# Fitting a minibinder to a DUF721 domain-containing protein

A lone tyrosine stands out among the leucines, isoleucines and valines near the N-terminus of our target, a DUF721 domain-containing protein from Chitinophagales. Its ring offers a surface to pack against, and its hydroxyl a partner for hydrogen bonds. Facing this largely helical site is a minibinder of 63 residues.

Target sequence: MKHGNVQSLREAIDEVLNTYQLKERINAVSLEQNWELLFGKTIARYTRKIFISDHKLFLTIESAPLREELMYSKTKMIAIINERIAENFITEIIIR

Starting binder: SFEKQMKRLLKDVMTLPFPDKERLEILGRLLKIAEENEGEFFSKETVKKAKKLFDEQAEKVAQ

Here is the predicted structure of the unmutated complex.
């Protein structure tokens, strides 16, 4: 880690990214900040909690009709999130 | 490039809601990486920016 070669530098940066989980934290905050922009006021209004862990998006939705509707839109939502926030960010949505 | 990646990391670390002490620790690690690879992979300007951000955060934590 004392020389400026490409592999040594990449390893040093990756260690920081992994130690502080920076990629995941950056992506999670970005999704939270853009939630209404991505999915609109109605979805944002009824979304009580957004939680991301292990590439899974946990949504707490305070509307039974909306929860049912979103269950059929999961694949589309994942595509939108991964296009707009980061590739390979979310692989599964869990609606509660 | 590493230069663009470092600039992006410095920006994200400063704009995201990290606890002040954790932000300082992250900036310290990024500064060490930038200093150790100055010239070959990072411009003097990038290293100077990392140091400025670290010094400012250290002053904030000390208060």
């Amino acid at each position: 880690m004392k020389h400026g070669n490409v592999q040594s530098l990449r390893e040093a940066i990756d260690e920081v990214l992994n130690t502080y989980q920076l990629k995941e934290r950056i992506n999670a905050v970005s999704l939270e900040q853009n939630w209404e922009l991505l999915f609109g006021k109605t979805i944002a209004r009824y979304t009580r909690k957004i939680f991301i862990s292990d590439h899974k998006l946990f949504l707490t939705i305070e509307s039974a009709p909306l929860r049912e509707e979103l269950m059929y839109s999961k694949t589309k939502m994942i595509a939108i999130i991964n296009e707009r926030i980061a590739e390979n960010f979310i692989t599964e949505i869990i609606i509660r | 490039s590493f230069e663009k990646q470092m600039k992006r990391l410095l920006k994200d670390v400063m704009t995201l809601p990290f606890p002040d002490k954790e932000r300082l620790e992250i900036l310290g690690r990024l500064l060490k990486i930038a200093e150790e690879n100055e010239g070959e992979f990072f411009s003097k300007e990038t290293v100077k920016k990392a140091k400025k951000l670290f010094d400012e955060q250290a002053e904030k934590v000390a208060q």

Every structure here is predicted, and every effect on binding is a judgment drawn from a model's assessment of the interface, with nothing measured. Edits are always to the binder, and each variant is made from the current lead, the best design up to that point.

## Tryptophan in place of Phe2

Phe2, in the binder's first helix, rests against the target's Val6, Leu9, Arg10 and Ile13. What does tryptophan's larger ring do here?

By the model, the variant is about as likely to bind, so the starting design remains the current lead. Trp2 meets the same residues, which suggests that phenylalanine already covers this patch. Nearby, binder Leu9 takes over from Gln5 against target Ile13, and binder Asn37 leaves target Leu9.

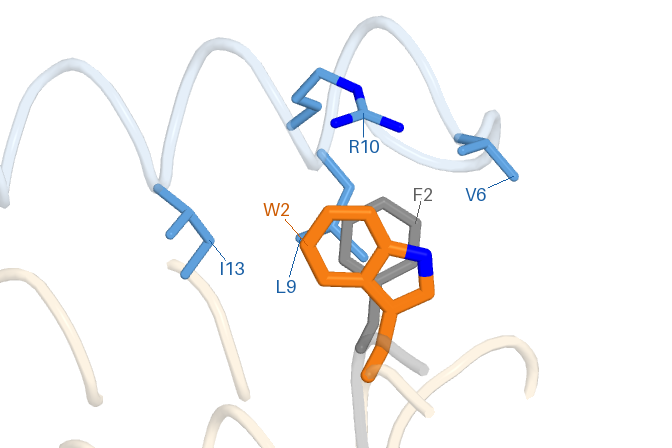
Tryptophan (orange, the new side chain) in place of Phe2 (gray, the old), with target Val6, Leu9, Arg10 and Ile13 in blue. In every panel, a dashed line is a polar contact in that particular model; only those that persist from model to model count as bonds in the text.

## Tyrosine in place of Phe2

How does that same patch respond to tyrosine, which adds a hydroxyl to the ring of Phe2?

The predicted chance of binding hardly moves, and phenylalanine stays. Tyr2 keeps the old ring's partners, though binder Asn37 again loses target Leu9. The patch seems to accept these aromatic rings about equally.

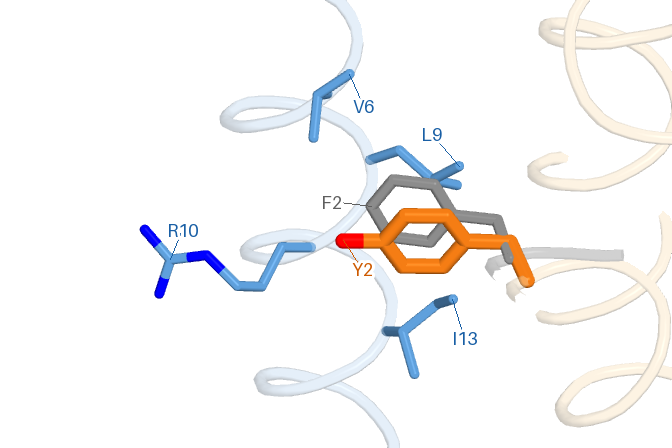
Tyrosine in place of Phe2, beside target Val6, Leu9, Arg10 and Ile13.

## Tryptophan in place of Asp12

Asp12, in the first helix, lays a charged side chain against the target's nonpolar Ile26. What happens with tryptophan there?

Binding is about as likely as before in the model, and the edit is set aside. Trp12 also touches target Ile26, while target Arg25 gains a contact with binder Leu16 and loses its salt bridge to binder Glu22. These shifts may offset each other.

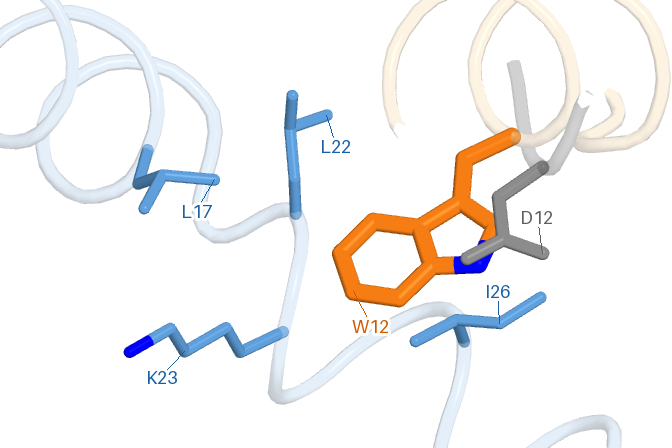
Tryptophan in place of Asp12, with target Leu17, Leu22, Lys23 and Ile26.

## Isoleucine in place of Leu16

From the loop between the binder's first and second helices, Leu16 reaches target Ile26 and Val29. Does it matter if isoleucine moves the branch closer to the backbone?

The model finds this variant no more or less likely to bind, so leucine remains. Ile16 keeps target Ile26 and trades Val29 for Arg25, apparently an even exchange.

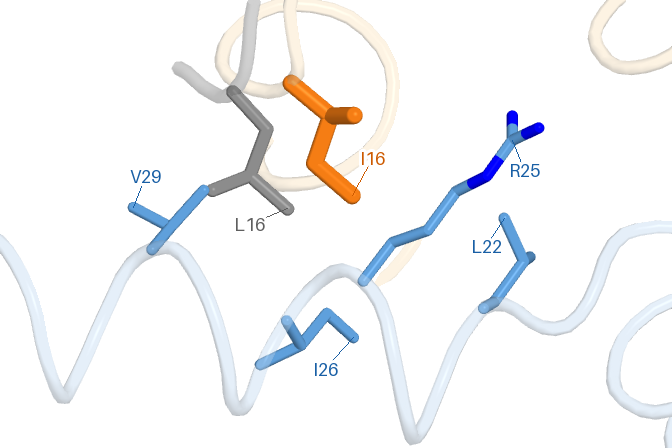
Isoleucine in place of Leu16, near target Leu22, Arg25, Ile26 and Val29.

## Tyrosine in place of Pro19, methionine in place of Ile26, tryptophan in place of Ile33

The loop's Pro19 only grazes target Arg25. In the second helix, binder Ile26 lies against target Tyr20 and Leu22, and binder Ile33 against target Ala12 and Ile13. How do tyrosine, methionine and tryptophan fare together?

They leave the design far less likely to bind, by the model, and are dropped. The binder can no longer be placed reliably. Crowding where the isoleucines sat is plausible, but no single edit can be blamed.

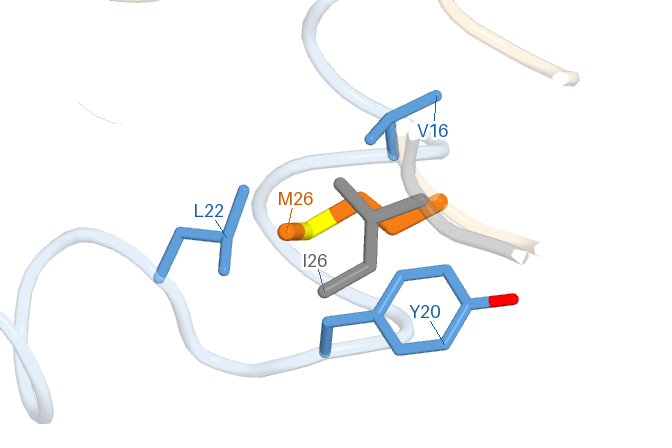
Methionine in place of Ile26, overlaid on the earlier design's pose, with target Val16, Tyr20 and Leu22.

## Serine in place of Pro19

What if Pro19, with its glancing contact to target Arg25, becomes serine and nothing else changes?

Predicted binding becomes much less likely, so proline stays. Ser19 makes no consistent contact with the target, and the contacts do not explain so large a loss. Proline restricts the backbone, so it may hold the loop in a shape that positions its neighbours.

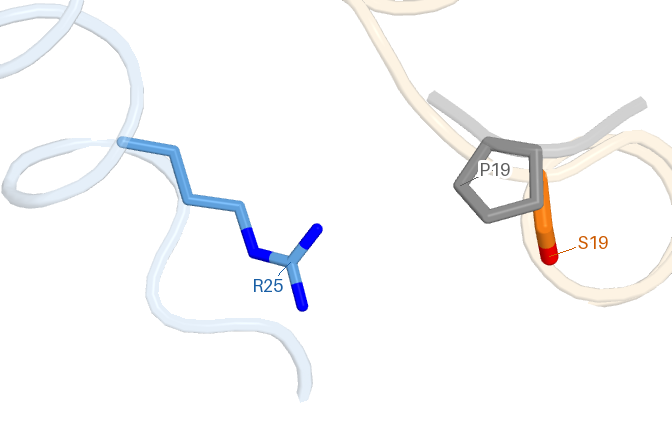
Serine in place of Pro19, near target Arg25.

## Serine in place of Asn37

Asn37, in the second helix, leans on target Leu9. What follows from shortening it to serine?

The modelled likelihood of binding is much the same, and the current lead stands. Ser37 merely brushes target His3 and Leu9, suggesting that asparagine's packing contributes little.

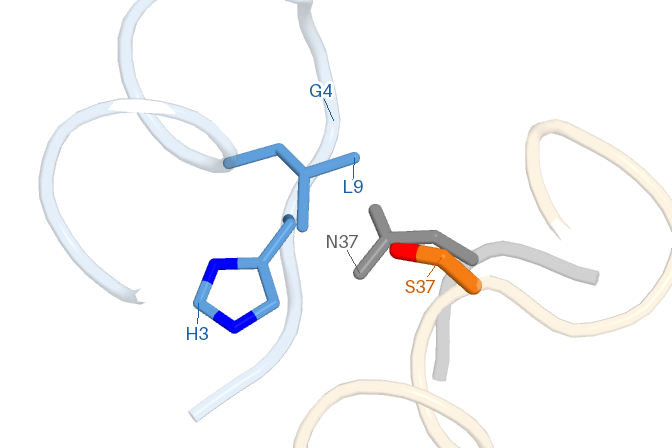
Serine in place of Asn37, with target His3, Gly4 and Leu9.

## Tyrosine in place of Arg29

Arg29 stretches from the second helix across target Val16 and Tyr20 and forms a hydrogen bond to the latter. How does a tyrosine serve in this position?

This variant is far less likely to bind, according to the model, and is discarded. It yields no dependable arrangement of the complex, so there are no new contacts to explain the result.

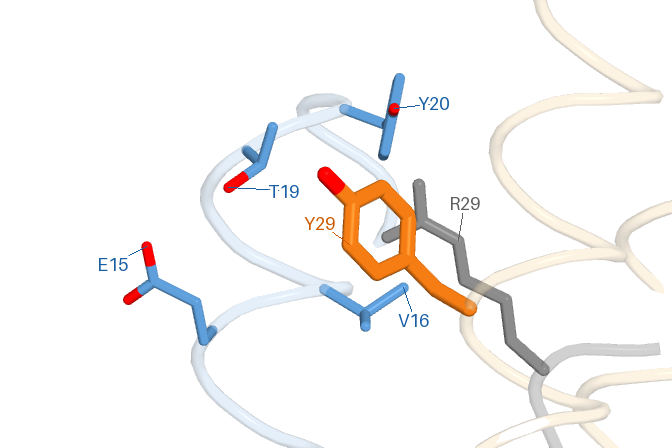
Tyrosine in place of Arg29, with target Glu15, Val16, Thr19 and Tyr20.

## Glutamate in place of Gln5, phenylalanine in place of Arg8, asparagine in place of Asp12

Along the first helix, Gln5 touches target Ile13, Arg8 has no regular partner on the target, and Asp12 meets target Ile26. What comes of glutamate, phenylalanine and asparagine at these positions?

The variant is more likely to bind, by the model, and becomes the current lead with all three edits. Glu5 forms a salt bridge to target Arg10, while Phe8 joins Asn12 against target Ile26. Pairing a charge and covering a nonpolar side chain could both help, though their shares cannot be separated.

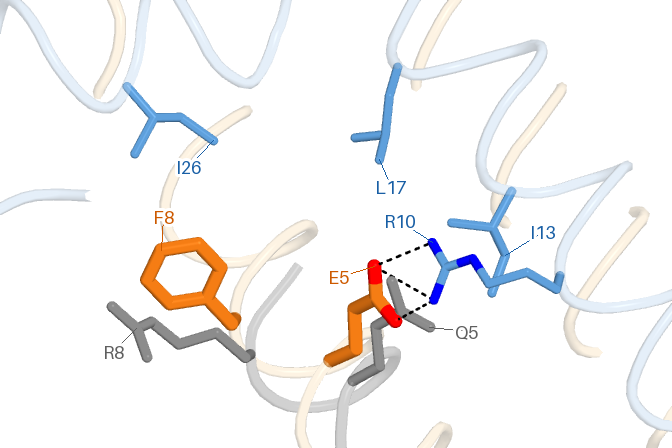
Glutamate in place of Gln5 and phenylalanine in place of Arg8, with target Arg10, Ile13, Leu17 and Ile26.

## Arginine in place of Phe18, tyrosine in place of Ile26, valine in place of Asn37

The loop's Phe18 sits against target Leu22 and Arg25, binder Ile26 against target Tyr20 and Leu22, and binder Asn37 against target Leu9. How does the interface take arginine, tyrosine and valine?

The model makes binding far less likely and settles on no clear pose, so none is kept. Arg18 might repel target Arg25, or Tyr26 might be too bulky for its space, but the combined edits leave the cause open.

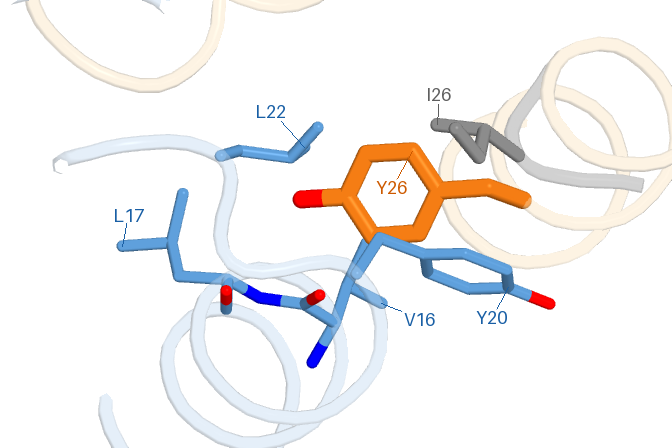
Tyrosine in place of Ile26, overlaid on the earlier design's pose, with target Val16, Leu17, Tyr20 and Leu22.

## Threonine in place of Leu16, isoleucine in place of Arg29, leucine in place of Glu40

In the current lead, Leu16 touches target Ile26 and Val29, and Arg29 touches target Val16. Glu40, in the loop after the second helix, hydrogen-bonds to target Asn5. Where do threonine, isoleucine and leucine leave the design?

It is less likely to bind in the prediction, and the edits are dropped. Thr16 meets only target Arg25, Ile29 lies on target Val16 and Tyr20, and Leu40 rests on target Gly4. Target Asn5 loses both the hydrogen bond and its contact with binder Phe41. Reduced nonpolar packing at binder position 16 may contribute, although that edit is not isolated.

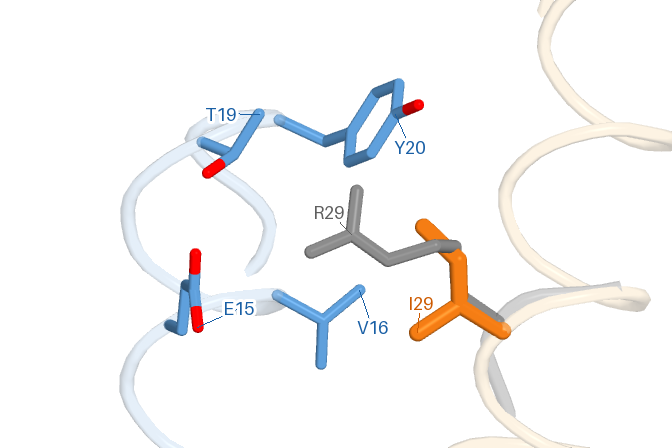
Isoleucine in place of Arg29, with target Glu15, Val16, Thr19 and Tyr20.

## Methionine in place of Glu40

Glu40 offers target Asn5 a polar partner. What is the effect of a flexible, nonpolar methionine instead?

By the model, binding is about equally likely, and glutamate stays. Met40 gives up the hydrogen bond and settles against target Gly4, so that bond appears dispensable.

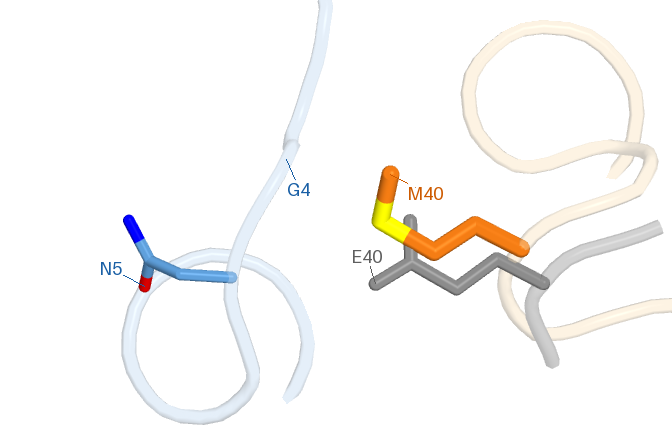
Methionine in place of Glu40, beside target Gly4 and Asn5.

## Lysine in place of Leu9

The binder's Leu9 projects from the first helix onto target Leu17. How does lysine, with its long carbon chain and charged tip, suit this spot?

The computed chance of binding falls steeply, and the edit is rejected. No trustworthy pose emerges. A likely reason is that lysine's charge would have to shed water among nonpolar side chains, with nothing to pair with.

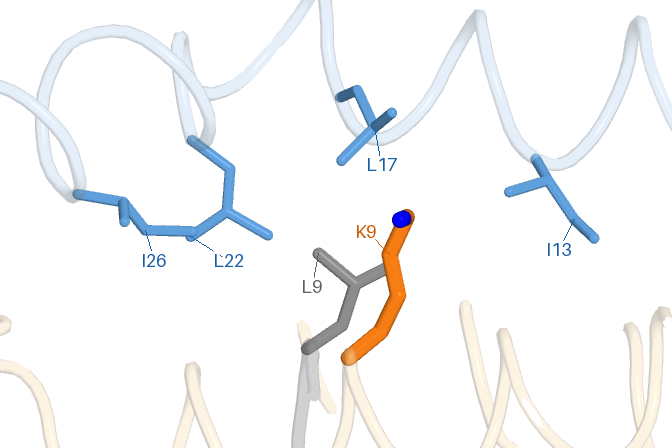
Lysine in place of Leu9, with target Ile13, Leu17, Leu22 and Ile26.

## Isoleucine in place of Leu9, arginine in place of Ile26, methionine in place of Phe42

Binder Leu9 contacts target Leu17, binder Ile26 contacts target Tyr20 and Leu22, and Phe42, in the binder's later loop, covers target Leu9. What do isoleucine, arginine and methionine bring?

Together they make binding far less likely in the model, which cannot position the binder with confidence. The current lead stands. Arginine's charge in a nonpolar space is a reasonable suspect, but either of the other edits could contribute.

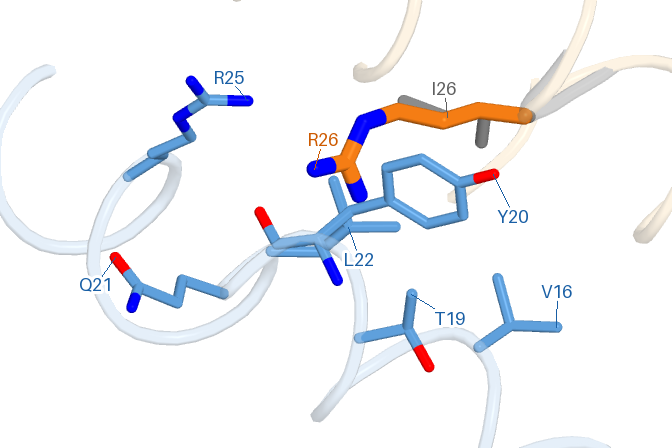
Arginine in place of Ile26, overlaid on the earlier design's pose, with target residues including Val16, Tyr20, Leu22 and Arg25.

## Tyrosine in place of Leu9

What if binder Leu9, the partner of target Leu17, becomes an aromatic tyrosine?

The variant is predicted to be about as likely to bind, and leucine is retained. Tyr9 keeps target Leu17 and reaches target Leu22 and Ile26, while binder Val13 also meets target Leu22. There seems to be room for a larger uncharged side chain, though the added contacts bring no evident gain.

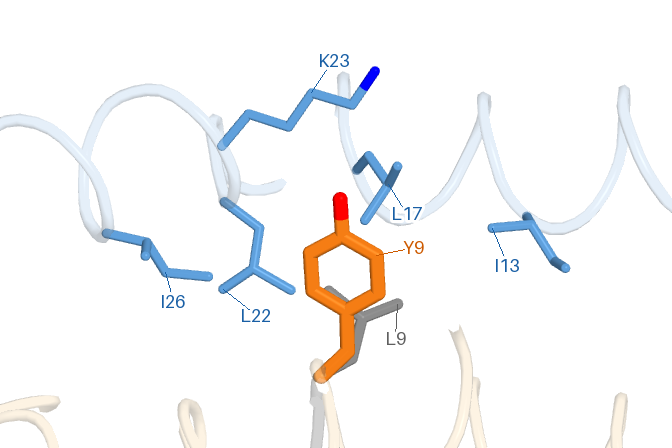
Tyrosine in place of Leu9, among target Ile13, Leu17, Leu22, Lys23 and Ile26.

## Histidine in place of Asn12, lysine in place of Arg29, glutamine in place of Glu40

The binder's Asn12 touches target Ile26, its Arg29 lies on target Val16, and its Glu40 hydrogen-bonds to target Asn5. Do histidine, lysine and glutamine shift the balance?

The model sees little difference in how likely binding is, and none is carried forward. His12 stays on target Ile26, Lys29 spans target Val16 and Tyr20 with a hydrogen bond to the tyrosine, and Gln40 hydrogen-bonds to the backbone of target Gly4. Each seems to do a job much like its predecessor's.

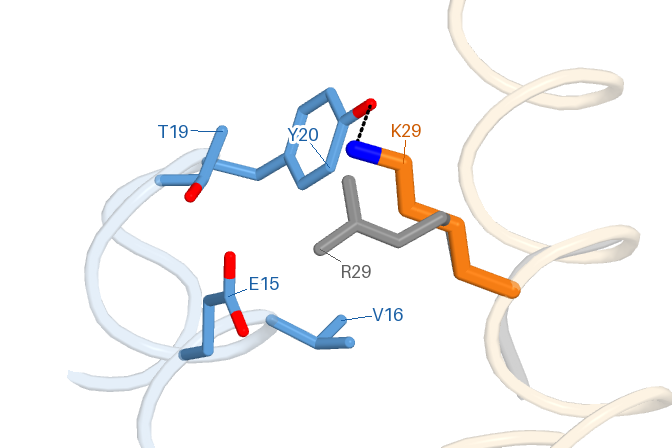
Lysine in place of Arg29, with target Glu15, Val16, Thr19 and Tyr20.

## Alanine in place of Glu25

Glu25, in the second helix, both touches target Tyr20 and hydrogen-bonds to it. What happens when it is trimmed to alanine?

Binding remains about as likely, by the model, and the current lead is unchanged. Ala25 still touches target Tyr20 without the bond. Such a bond may add little if water can satisfy the hydroxyl equally well.

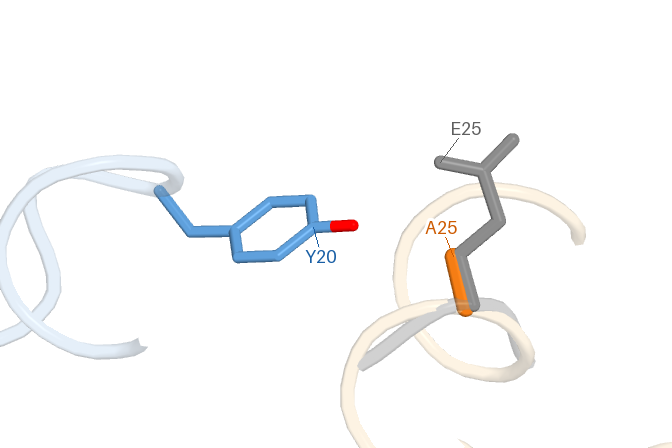
Alanine in place of Glu25, beside target Tyr20.

## Leucine in place of Phe18

The ring of Phe18 extends from the binder's loop to target Leu22 and Arg25. How does the smaller, still nonpolar leucine compare?

The model judges this variant more likely to bind, and it becomes the current lead. Leu18 keeps target Arg25 but no longer reaches target Leu22, so the contacts alone do not explain the gain. Perhaps the smaller side chain lets the loop sit more comfortably.

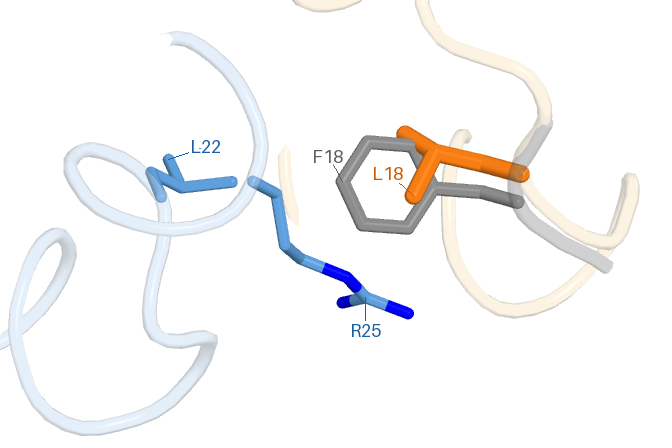
Leucine in place of Phe18, with target Leu22 and Arg25.

## Phenylalanine in place of Arg29

In the current lead, Arg29 lies across target Val16 and Tyr20. What does a phenylalanine ring do there?

The design is about as likely to bind as before, by the model, and arginine stays. Phe29 covers the same residues, suggesting that packing matters more here than charge. Tyrosine's poor showing might reflect its hydroxyl, but it was tried in an earlier design, so the comparison is uncertain.

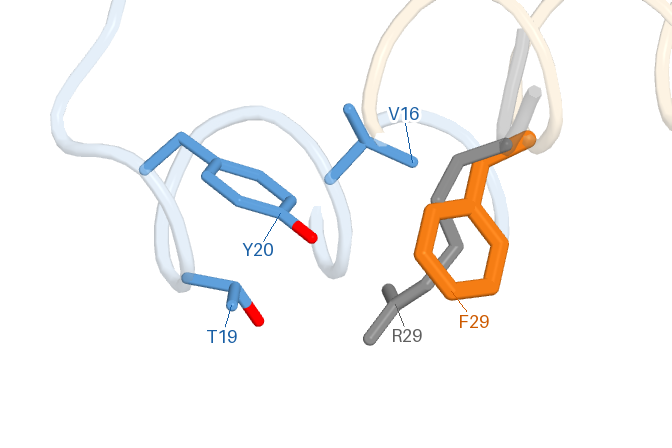
Phenylalanine in place of Arg29, with target Val16, Thr19 and Tyr20.

## The final design and what this target wants

The best design overall carries glutamate in place of Gln5, phenylalanine in place of Arg8, asparagine in place of Asp12 and leucine in place of Phe18. By the model, it is far more likely to bind than the starting design, and its interface is predicted with confidence.

Final binder: SFEKEMKFLLKNVMTLPLPDKERLEILGRLLKIAEENEGEFFSKETVKKAKKLFDEQAEKVAQ

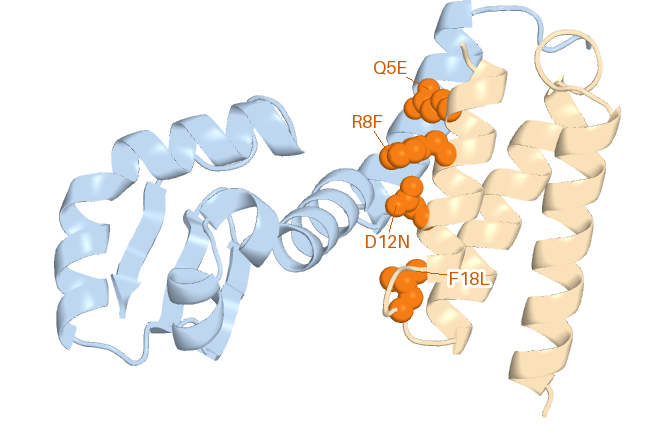
The whole final complex, with the target in pale blue, the binder in pale orange and the side chains that differ from the start as orange spheres.

The predictions favor a largely nonpolar face laid along the target's helical surface. On the binder, that means an aromatic ring at position 2 for target Val6, Leu9 and Ile13, and leucine or tyrosine at position 9 for target Leu17. Isoleucine at binder position 26 meets target Tyr20 and Leu22, another at 33 meets target Ala12 and Ile13, and binder Phe41 and Phe42 cover target Leu9.

Around this core, they favor the binder's Glu5, Phe8 and Asn12 as a set, with Leu18 and Pro19 in the loop. Binder Glu5 and Glu22 pair with target Arg10 and Arg25, respectively. Arginine, lysine or phenylalanine can cover target Val16 and Tyr20 from binder position 29, while the hydrogen bonds from positions 25 and 40 appear optional.

The predictions argue against lysine at binder position 9, serine at 19 and tyrosine at 29. Replacing binder Ile26 also calls for caution: every variant that does so is far less likely to bind in the model, although each carries other edits as well.